Side-chain replacements in a nanobody designed against a Nonlabens DUF6686 protein

The starting design was a nanobody (VHH) of 126 residues, and the modelling could not settle where it sat on its target, a DUF6686 family protein from Nonlabens sp. (possibly a single domain of it). Every structure and binding outcome described here was computed, and none came from experiment.

Target sequence: MCHRIRIVAKNKQGQLSYCSGCTVYKLTFNNLSLELYPDQLNKLKDYVNTIEIEYWEIKHERMVMKRKIPLPSTQKNLTMMFDKHEIVLLKLLLNQQTVKPMEMLGISDIDYTLFLN

Starting nanobody sequence: QVQLVESGGGSVQAGGSLRLSCAASGNVSSIKAVGWFRQAPGKEREGVAALVTGSGSTYYADSVKGRFTVSLDNAKNTVYLQMNSLKPEDTALYYCAAATFIKGLDLVDQENYKYWGQGTQVTVSA

Predicted complex (target, then binder):
């Protein structure tokens, strides 16, 4: 149970938030919603930061689906597939520091300010 | 293209400590993670600890958490495994391994590791 949530990073495809009461991160990205303990977030971040996008795009170039880049899960029979653009945005969310403070403030603040003007 | 040499194995009484070293050579800049594995006679090789070279993140098997510490000396291209509070069940041949490509989220899973050392024996007597 979480009684206080802070948005850590946000972009057009998802957000990373933190619940201080639960010590759990919540990652939403397109159709995915993951609840991650800090160690699980670190594992995901380490994997995503080391992905060689070109390797996977070449290896899977003949696959019918457009999303060529795998993100494994803890279930052996479940692999989530992403395209190059999605991996870049996911990487930005997981690293928490790739969205400039003005861009983060603009997104959050613009929701209130734009409605007033 | 990556070579790994372990050292620091030996015999010690239960409760004692040892520090293993893994010196890397060759295309060291390609290494994304270094892992420590062990294999006791008649058992499957199991992951013990891992370190991600870029972030410095460390991962441990439950059986060694709080007792073992992995660290990296970039200047020497050497990864260490500090083993404290050793138990007889820690007796095994210890391997250093390097990953240049991470396939899965479990960094102590040997499927991530392409290059392997020859191993160093650790024996813990009661």

Residues were numbered sequentially along each chain, not by an antibody scheme. All replacements were in the binder's three complementarity-determining loops, CDR1 to CDR3. Each round was built on, and compared with, the best design so far, called the template.

Round 1. The variant carrying Y59N in CDR2 and L105W in CDR3 was predicted to have lower affinity than the starting design. It traded an aromatic ring for a small amide at one position and a leucine for a bulky indole at the other. Neither design had a reliable placement on the target, so contacts could not explain the difference, and neither replacement could be blamed individually. The starting design remained the template.

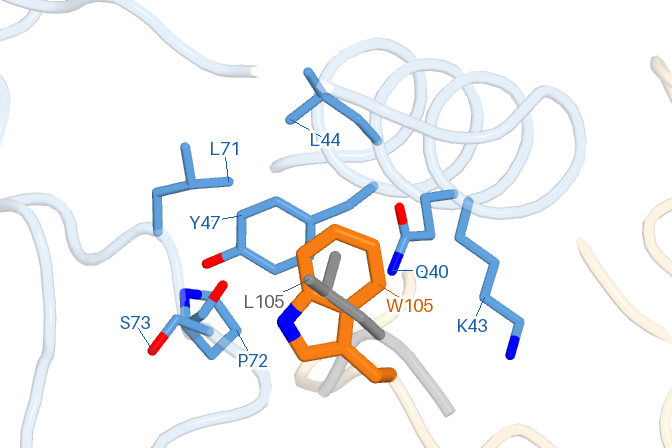
L105W is shown near target Lys43, Tyr47 and Pro72, with the old side chain gray, the new one orange and target residues blue, as in all the close-ups. Dashes in these pictures mark polar contacts in a single prediction; a bond that most other predictions lack is treated as absent in the text.

Round 2. I102L and V108I, both in CDR3, together appeared to improve predicted binding. The previously unplaced binder now took up a defined position. Its Leu102 lay against Asp46, Tyr47 and Thr50 on a target helix and made a backbone hydrogen bond to Thr50, while its Ile108 had no consistent contact with the target. Leucine branches farther from the backbone than isoleucine and may have fitted this surface more easily, although an indirect contribution from V108I could not be excluded. Both replacements entered the template.

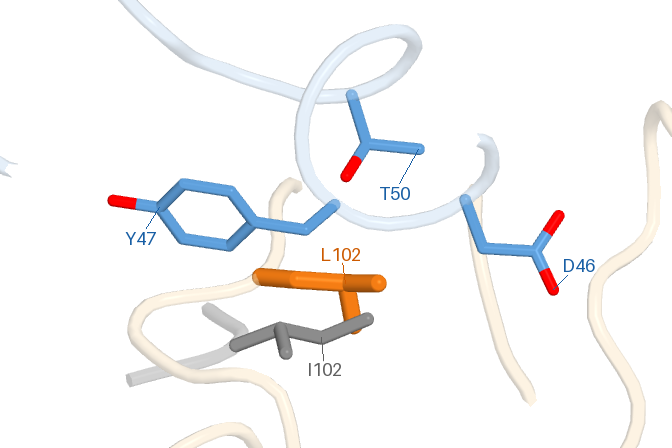
I102L is shown with target Asp46, Tyr47 and Thr50.

Round 3. The binder was changed by K103L in CDR3, and the predicted result was impaired binding. Binder Lys103 had rested against target Trp56, whereas with leucine the complex could no longer be placed reliably. A lysine can lay its long chain along an indole ring while keeping its charge in water, which a shorter, branched leucine may have been unable to imitate. Lys103 was retained.

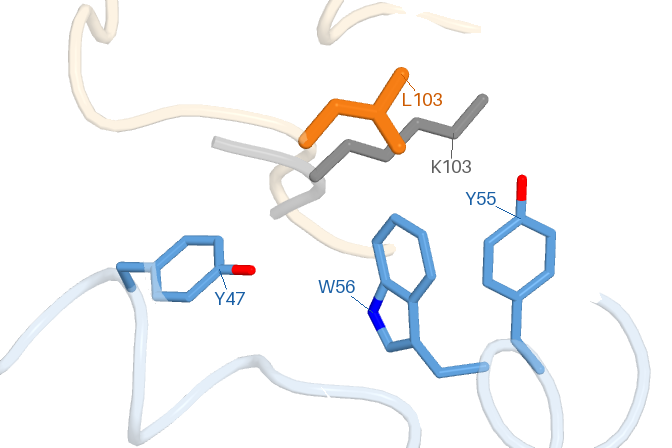
K103L is shown with target Tyr47, Tyr55 and Trp56.

Round 4. Grafting S57N in CDR2 and G104S in CDR3 onto the template greatly improved its predicted grip on the target. Binder Ser57 had hydrogen-bonded to target Asp46, and Asn57 kept that bond while also reaching target Asn42. Binder residue 104 only grazed target Tyr47 and Pro72, whether glycine or serine. Elsewhere, binder Leu107 gained contact with target Lys43, and binder Leu105 lost contact with target Pro72. The longer amide may have suited the polar helix surface, and serine may have stiffened CDR3, but their contributions were not separated. Both were carried forward.

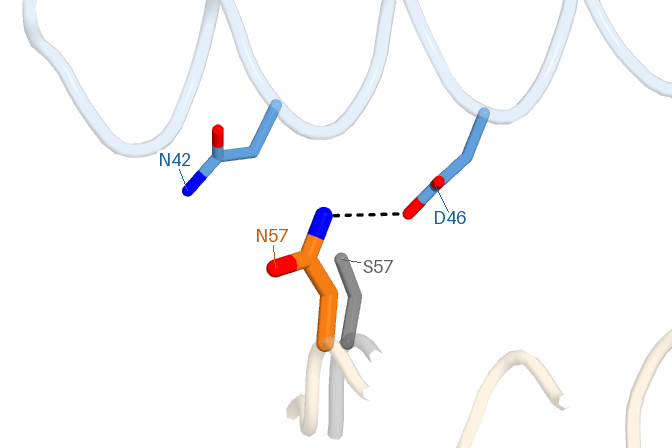
S57N is shown with target Asn42 and Asp46.

Round 5. Variant K32Y, in CDR1, was predicted to have much lower affinity. Binder Lys32 had lain against target Thr50, and with tyrosine in its place the binder had no well-defined position. The replacement removed a positive charge near an acidic part of the target and put a rigid ring where a flexible chain had been, either of which could have mattered. The template was unchanged.

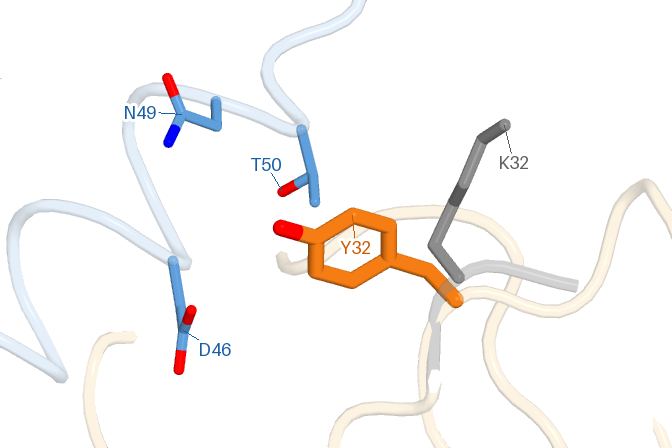
K32Y is shown with target Asp46, Asn49 and Thr50.

Round 6. Y59R in CDR2, combined with K103G in CDR3, appeared to impair predicted binding severely. In the template, binder Tyr59 leaned on target Lys43 and hydrogen-bonded to target Asp46 and to the backbone of target Asn42 and Lys43, while binder Lys103 touched target Trp56. The variant had no dependable placement. Arginine would have brought a positive charge near the target lysine, and glycine left no side chain to meet the tryptophan, so either could have contributed. Neither was kept.

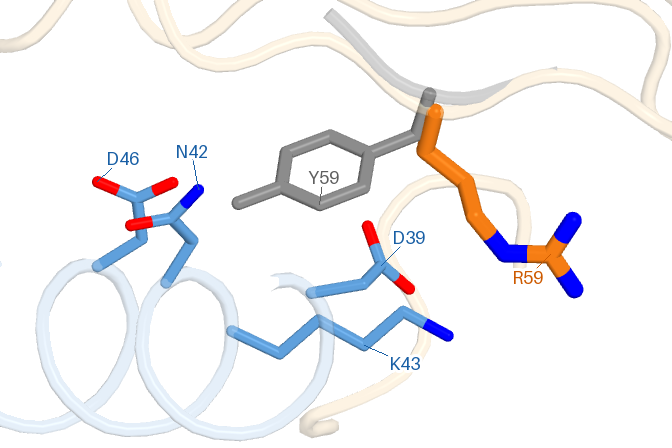
Y59R is shown with target Asp39, Asn42, Lys43 and Asp46, with the variant laid onto the earlier design's pose.

Round 7. The binder was changed by F101E and S104T in CDR3, and impaired binding was the predicted consequence. Binder Phe101 had sat against target Glu52 and Tyr55, but glutamate only brushed Tyr55. Binder Thr104, like the serine before it, made marginal contact with target Tyr47 and Pro72. Binder Leu105 regained target Pro72, but binder Asn57 lost target Asn42, and binder Leu102 lost both its contact with target Asp46 and its backbone bond to target Thr50. Replacing a nonpolar ring with an acid near target Glu52 was a plausible cause, though it was not tested alone. The pair was discarded.

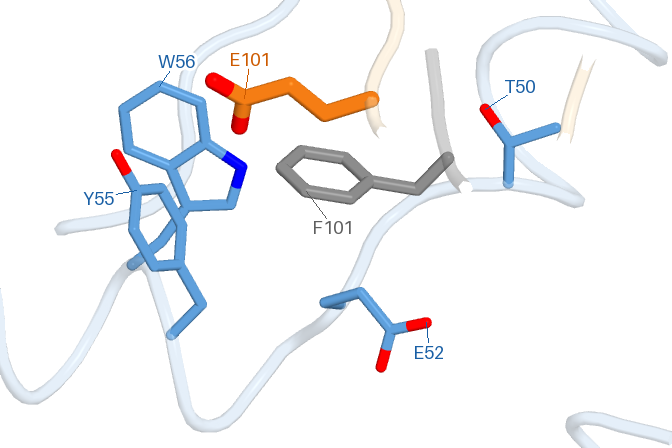
F101E is shown with target Thr50, Glu52, Tyr55 and Trp56.

Round 8. Grafting N57Y in CDR2 and L102P in CDR3 onto the template greatly loosened its predicted grip. Binder Asn57 had engaged target Asn42 and Asp46, and binder Leu102 had met target Asp46 and Tyr47 while bonding through its backbone to target Thr50. The variant could not be positioned with confidence. Tyrosine may have been too large for the first site, while proline restricts the backbone and lacks an amide hydrogen, which could have disturbed the second. The template stayed as it was.

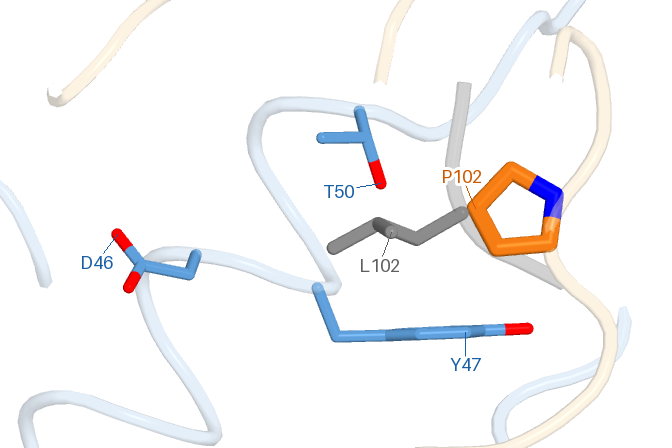
L102P is shown with target Asp46, Tyr47 and Thr50.

Round 9. Variant L107W, in CDR3, was classed as strongly affinity-lowering in the predictions. Binder Leu107 had touched only target Lys43, whereas tryptophan spread across target Lys43, Asp46 and Tyr47. Binder Lys32 formed a salt bridge with target Glu52 but left target Thr50, and binder Leu105 gained target Pro72. Meanwhile, binder Asn57 and Leu102 lost their contacts with target Asn42 and Asp46, respectively. The large ring appeared to have displaced its neighbours along the helix, so its wider reach did not amount to a better fit. Leu107 was retained.

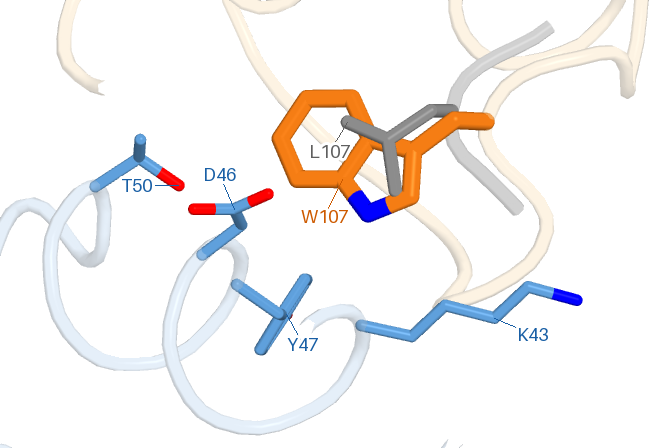
L107W is shown with target Lys43, Asp46, Tyr47 and Thr50.

Round 10. F101I, in CDR3, appeared to improve predicted binding. Binder Ile101 kept the phenylalanine's contacts with target Glu52 and Tyr55 and added target Trp56. Binder Lys32 now lay against target Glu52 and formed a salt bridge with it. Binder Leu102 gained packing against target Thr50, though it gave up its backbone bond there and its contact with target Asp46, and binder Asn57 lost target Asn42. A compact, branched side chain probably nested against the two target rings better than phenylalanine had, allowing a favourable resettling nearby. This variant became the template.

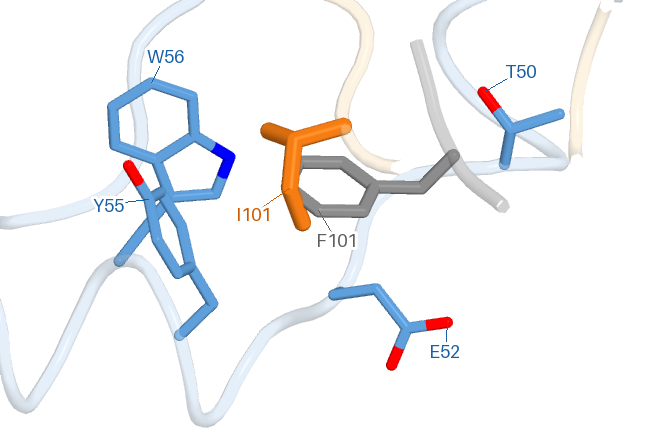
F101I is shown with target Thr50, Glu52, Tyr55 and Trp56.

Round 11. The binder was changed by K32R in CDR1 and V52R in CDR2, and severe impairment was predicted. Binder Arg32 preserved the salt bridge to target Glu52 but not the contact with target Thr50. Binder Val52 had sat against target Asp46, whereas Arg52 touched and hydrogen-bonded to target Thr50, with no salt bridge to the aspartate. Binder Leu102 exchanged its packing against target Thr50 for a backbone bond to target Tyr47, and binder Tyr59 lost its bonds to the backbone of target Asn42 and Lys43. The two arginines may have shifted the binder along the helix, at a cost that their positive charge did not repay. Neither was adopted.

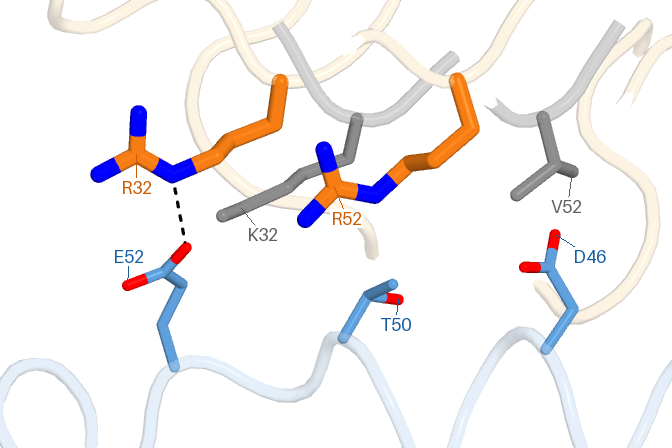
V52R and K32R are shown with target Asp46, Thr50 and Glu52.

Round 12. Grafting I101M onto the template's CDR3 loosened its predicted grip. Methionine still reached target Tyr55 and Trp56 but lacked the isoleucine's contact with target Glu52. Binder Lys32 also stopped packing against that glutamate, binder Lys103 lost target Trp56, and binder Tyr59 lost its bond to the backbone of target Lys43. Since phenylalanine had also fared worse than isoleucine, the site seemed to select for a compact, branched shape as well as nonpolar character. Ile101 was retained.

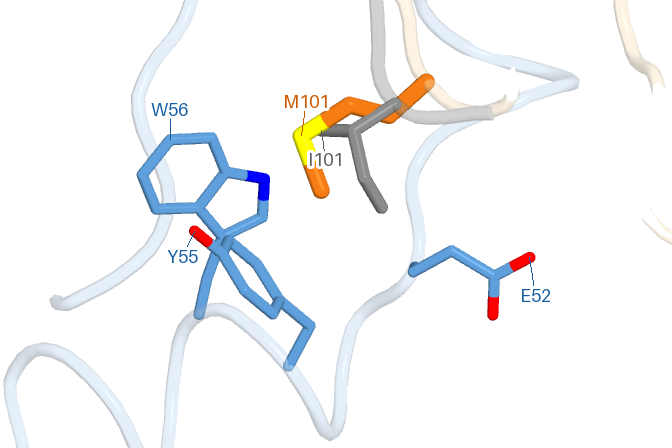
I101M is shown with target Glu52, Tyr55 and Trp56.

Round 13. The variant carrying K32Q in CDR1 and S104I in CDR3 was predicted to have much lower affinity. Binder Gln32 still touched target Thr50, but the contact and salt bridge with target Glu52 were gone. Binder Ile104 skimmed target Tyr47 and Pro72 just as serine had, and binder Leu107 lost target Lys43. Loss of the charge pair was the most visible explanation, although the branched isoleucine could also have strained CDR3. The template was unchanged.

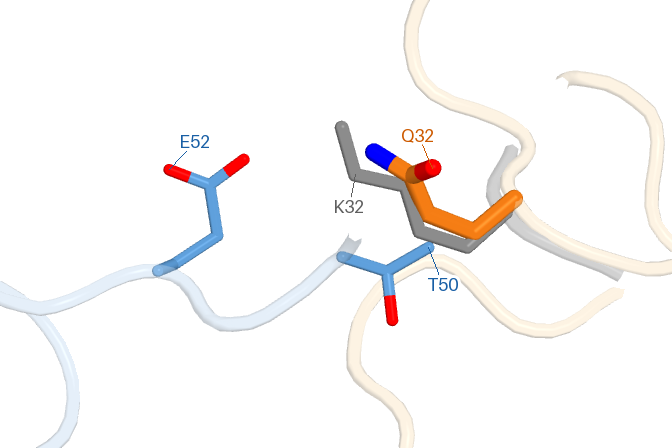
K32Q is shown with target Thr50 and Glu52.

Round 14. V52Y, in CDR2, appeared to have essentially no effect on predicted binding. Binder Tyr52 kept the valine's contact with target Asp46 and extended to target Thr50, and binder Leu102 gained a backbone bond to target Tyr47. Against this, binder Tyr59 lost its bond to the backbone of target Lys43, and binder Leu107 lost contact with that same residue. The position evidently had room for a ring, but gains and losses seemed to cancel. Val52 stayed in the template.

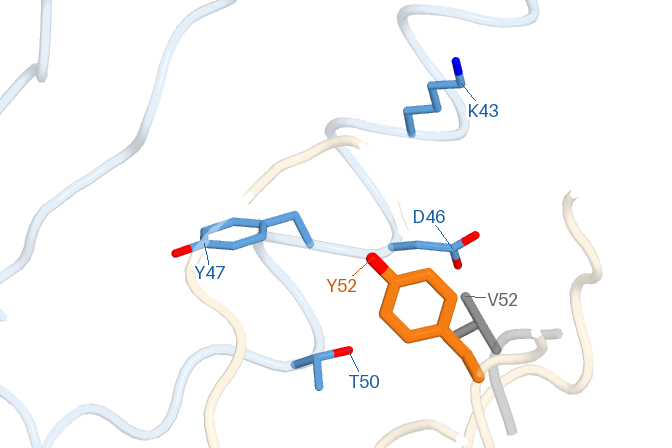
V52Y is shown with target Lys43, Asp46, Tyr47 and Thr50.

Round 15. The binder was changed by Y59R alone, in CDR2, and the predicted effect was impaired binding. The tyrosine's packing against target Lys43 and its hydrogen bonds to target Asp46 and the helix backbone disappeared. Binder Arg59 instead placed its positive charge close to that of target Lys43, which also lost its contact with binder Leu107. Repulsion and the missing bonds probably both contributed. Y59R was thus unfavourable without the K103G that had accompanied it in round 6, and it was not kept.

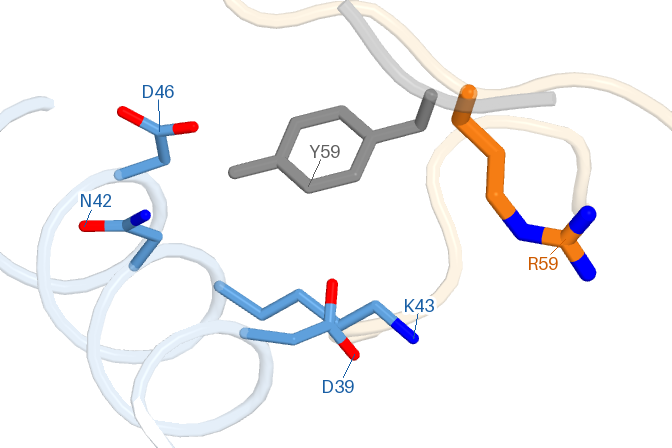
Y59R is shown with target Asp39, Asn42, Lys43 and Asp46.

Round 16. Grafting S55Y onto the template's CDR2 greatly loosened its predicted grip. Binder Ser55 had hydrogen-bonded to target Asp46, but tyrosine made no lasting contact with the target, and binder Leu107 lost target Lys43. Both side chains carry a hydroxyl, yet tyrosine holds it much farther from the backbone, presumably too far to serve the same carboxylate. Ser55 was retained.

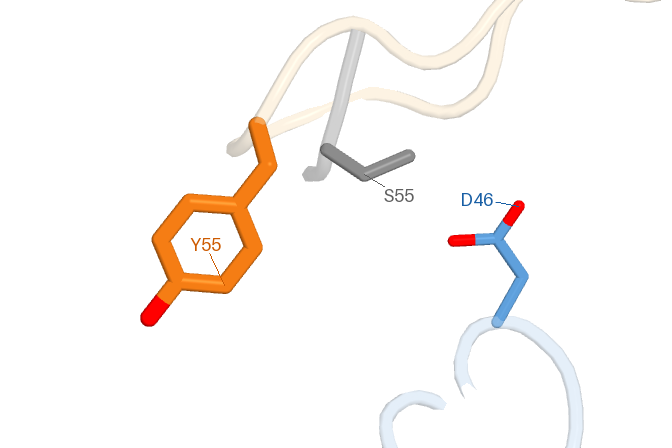
S55Y is shown with target Asp46.

Round 17. Variant K32Y, the CDR1 replacement of round 5 now made on the newer template, was predicted to have lower affinity. This time the binder stayed in place, and its Tyr32 lay against target Thr50 and Glu52 as lysine had. However, a neutral hydrogen bond to Glu52 took the place of the salt bridge, and target Lys43 lost both its backbone bond with binder Tyr59 and its contact with binder Leu107. Tyrosine had also fared badly before the salt bridge existed, so lysine's slender shape may have mattered along with its charge. The template was unchanged.

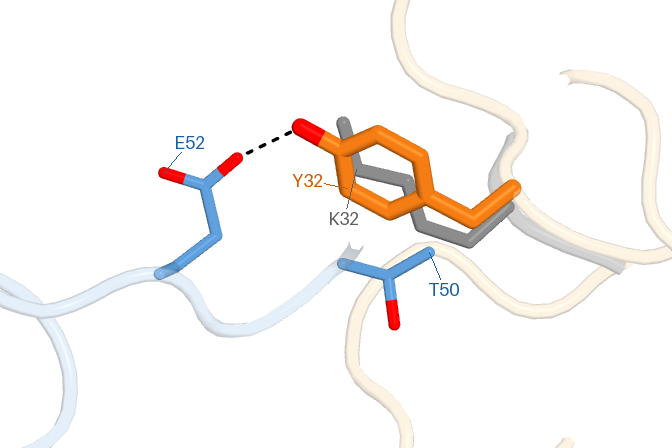
K32Y is shown with target Thr50 and Glu52.

The best design overall was the template established in round 10, which carried S57N, F101I, I102L, G104S and V108I. Its interface was modelled with confidence, and it was predicted to bind far better than the starting design.

Final nanobody sequence: QVQLVESGGGSVQAGGSLRLSCAASGNVSSIKAVGWFRQAPGKEREGVAALVTGSGNTYYADSVKGRFTVSLDNAKNTVYLQMNSLKPEDTALYYCAAATILKSLDLIDQENYKYWGQGTQVTVSA

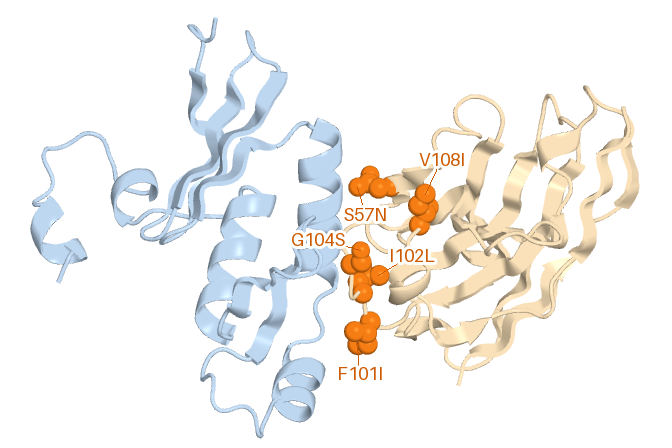
The whole final complex is shown with the target pale blue, the binder pale orange and the side chains that differ from the start as orange spheres.

Against this target, the predictions favoured a binder that met a largely helical surface with polar groups at one end and nonpolar packing toward the other. Target Asp46 was the polar centre, accepting hydrogen bonds from binder Ser55, Asn57 and Tyr59, with binder Val52 alongside. The preferred residues were short hydrogen-bond donors at binder positions 55 and 57, and a tyrosine at 59 that could also bond to the backbone of target Asn42 and Lys43. Binder position 52 tolerated either valine or tyrosine.

In CDR3, the predictions favoured a compact, branched isoleucine at 101 against target Glu52, Tyr55 and Trp56, and a long lysine at 103 against target Trp56. Binder leucines covered target Tyr47 and Thr50 from position 102, Tyr47 and Pro72 from 105, and Lys43 from 107. In CDR1, binder Lys32 was preferred for lying along target Thr50 and pairing with the loop residue Glu52.

The predictions disfavoured a positive charge at binder position 59 beside target Lys43, large rings at binder positions 32, 55 and 107, methionine at 101 and leucine at 103. Glutamate at 101, proline at 102, tyrosine at 57 and arginine at 52 were also suspect, but each was tested only in a pair. Extra contacts made by a larger side chain brought no predicted benefit when neighbouring residues lost theirs.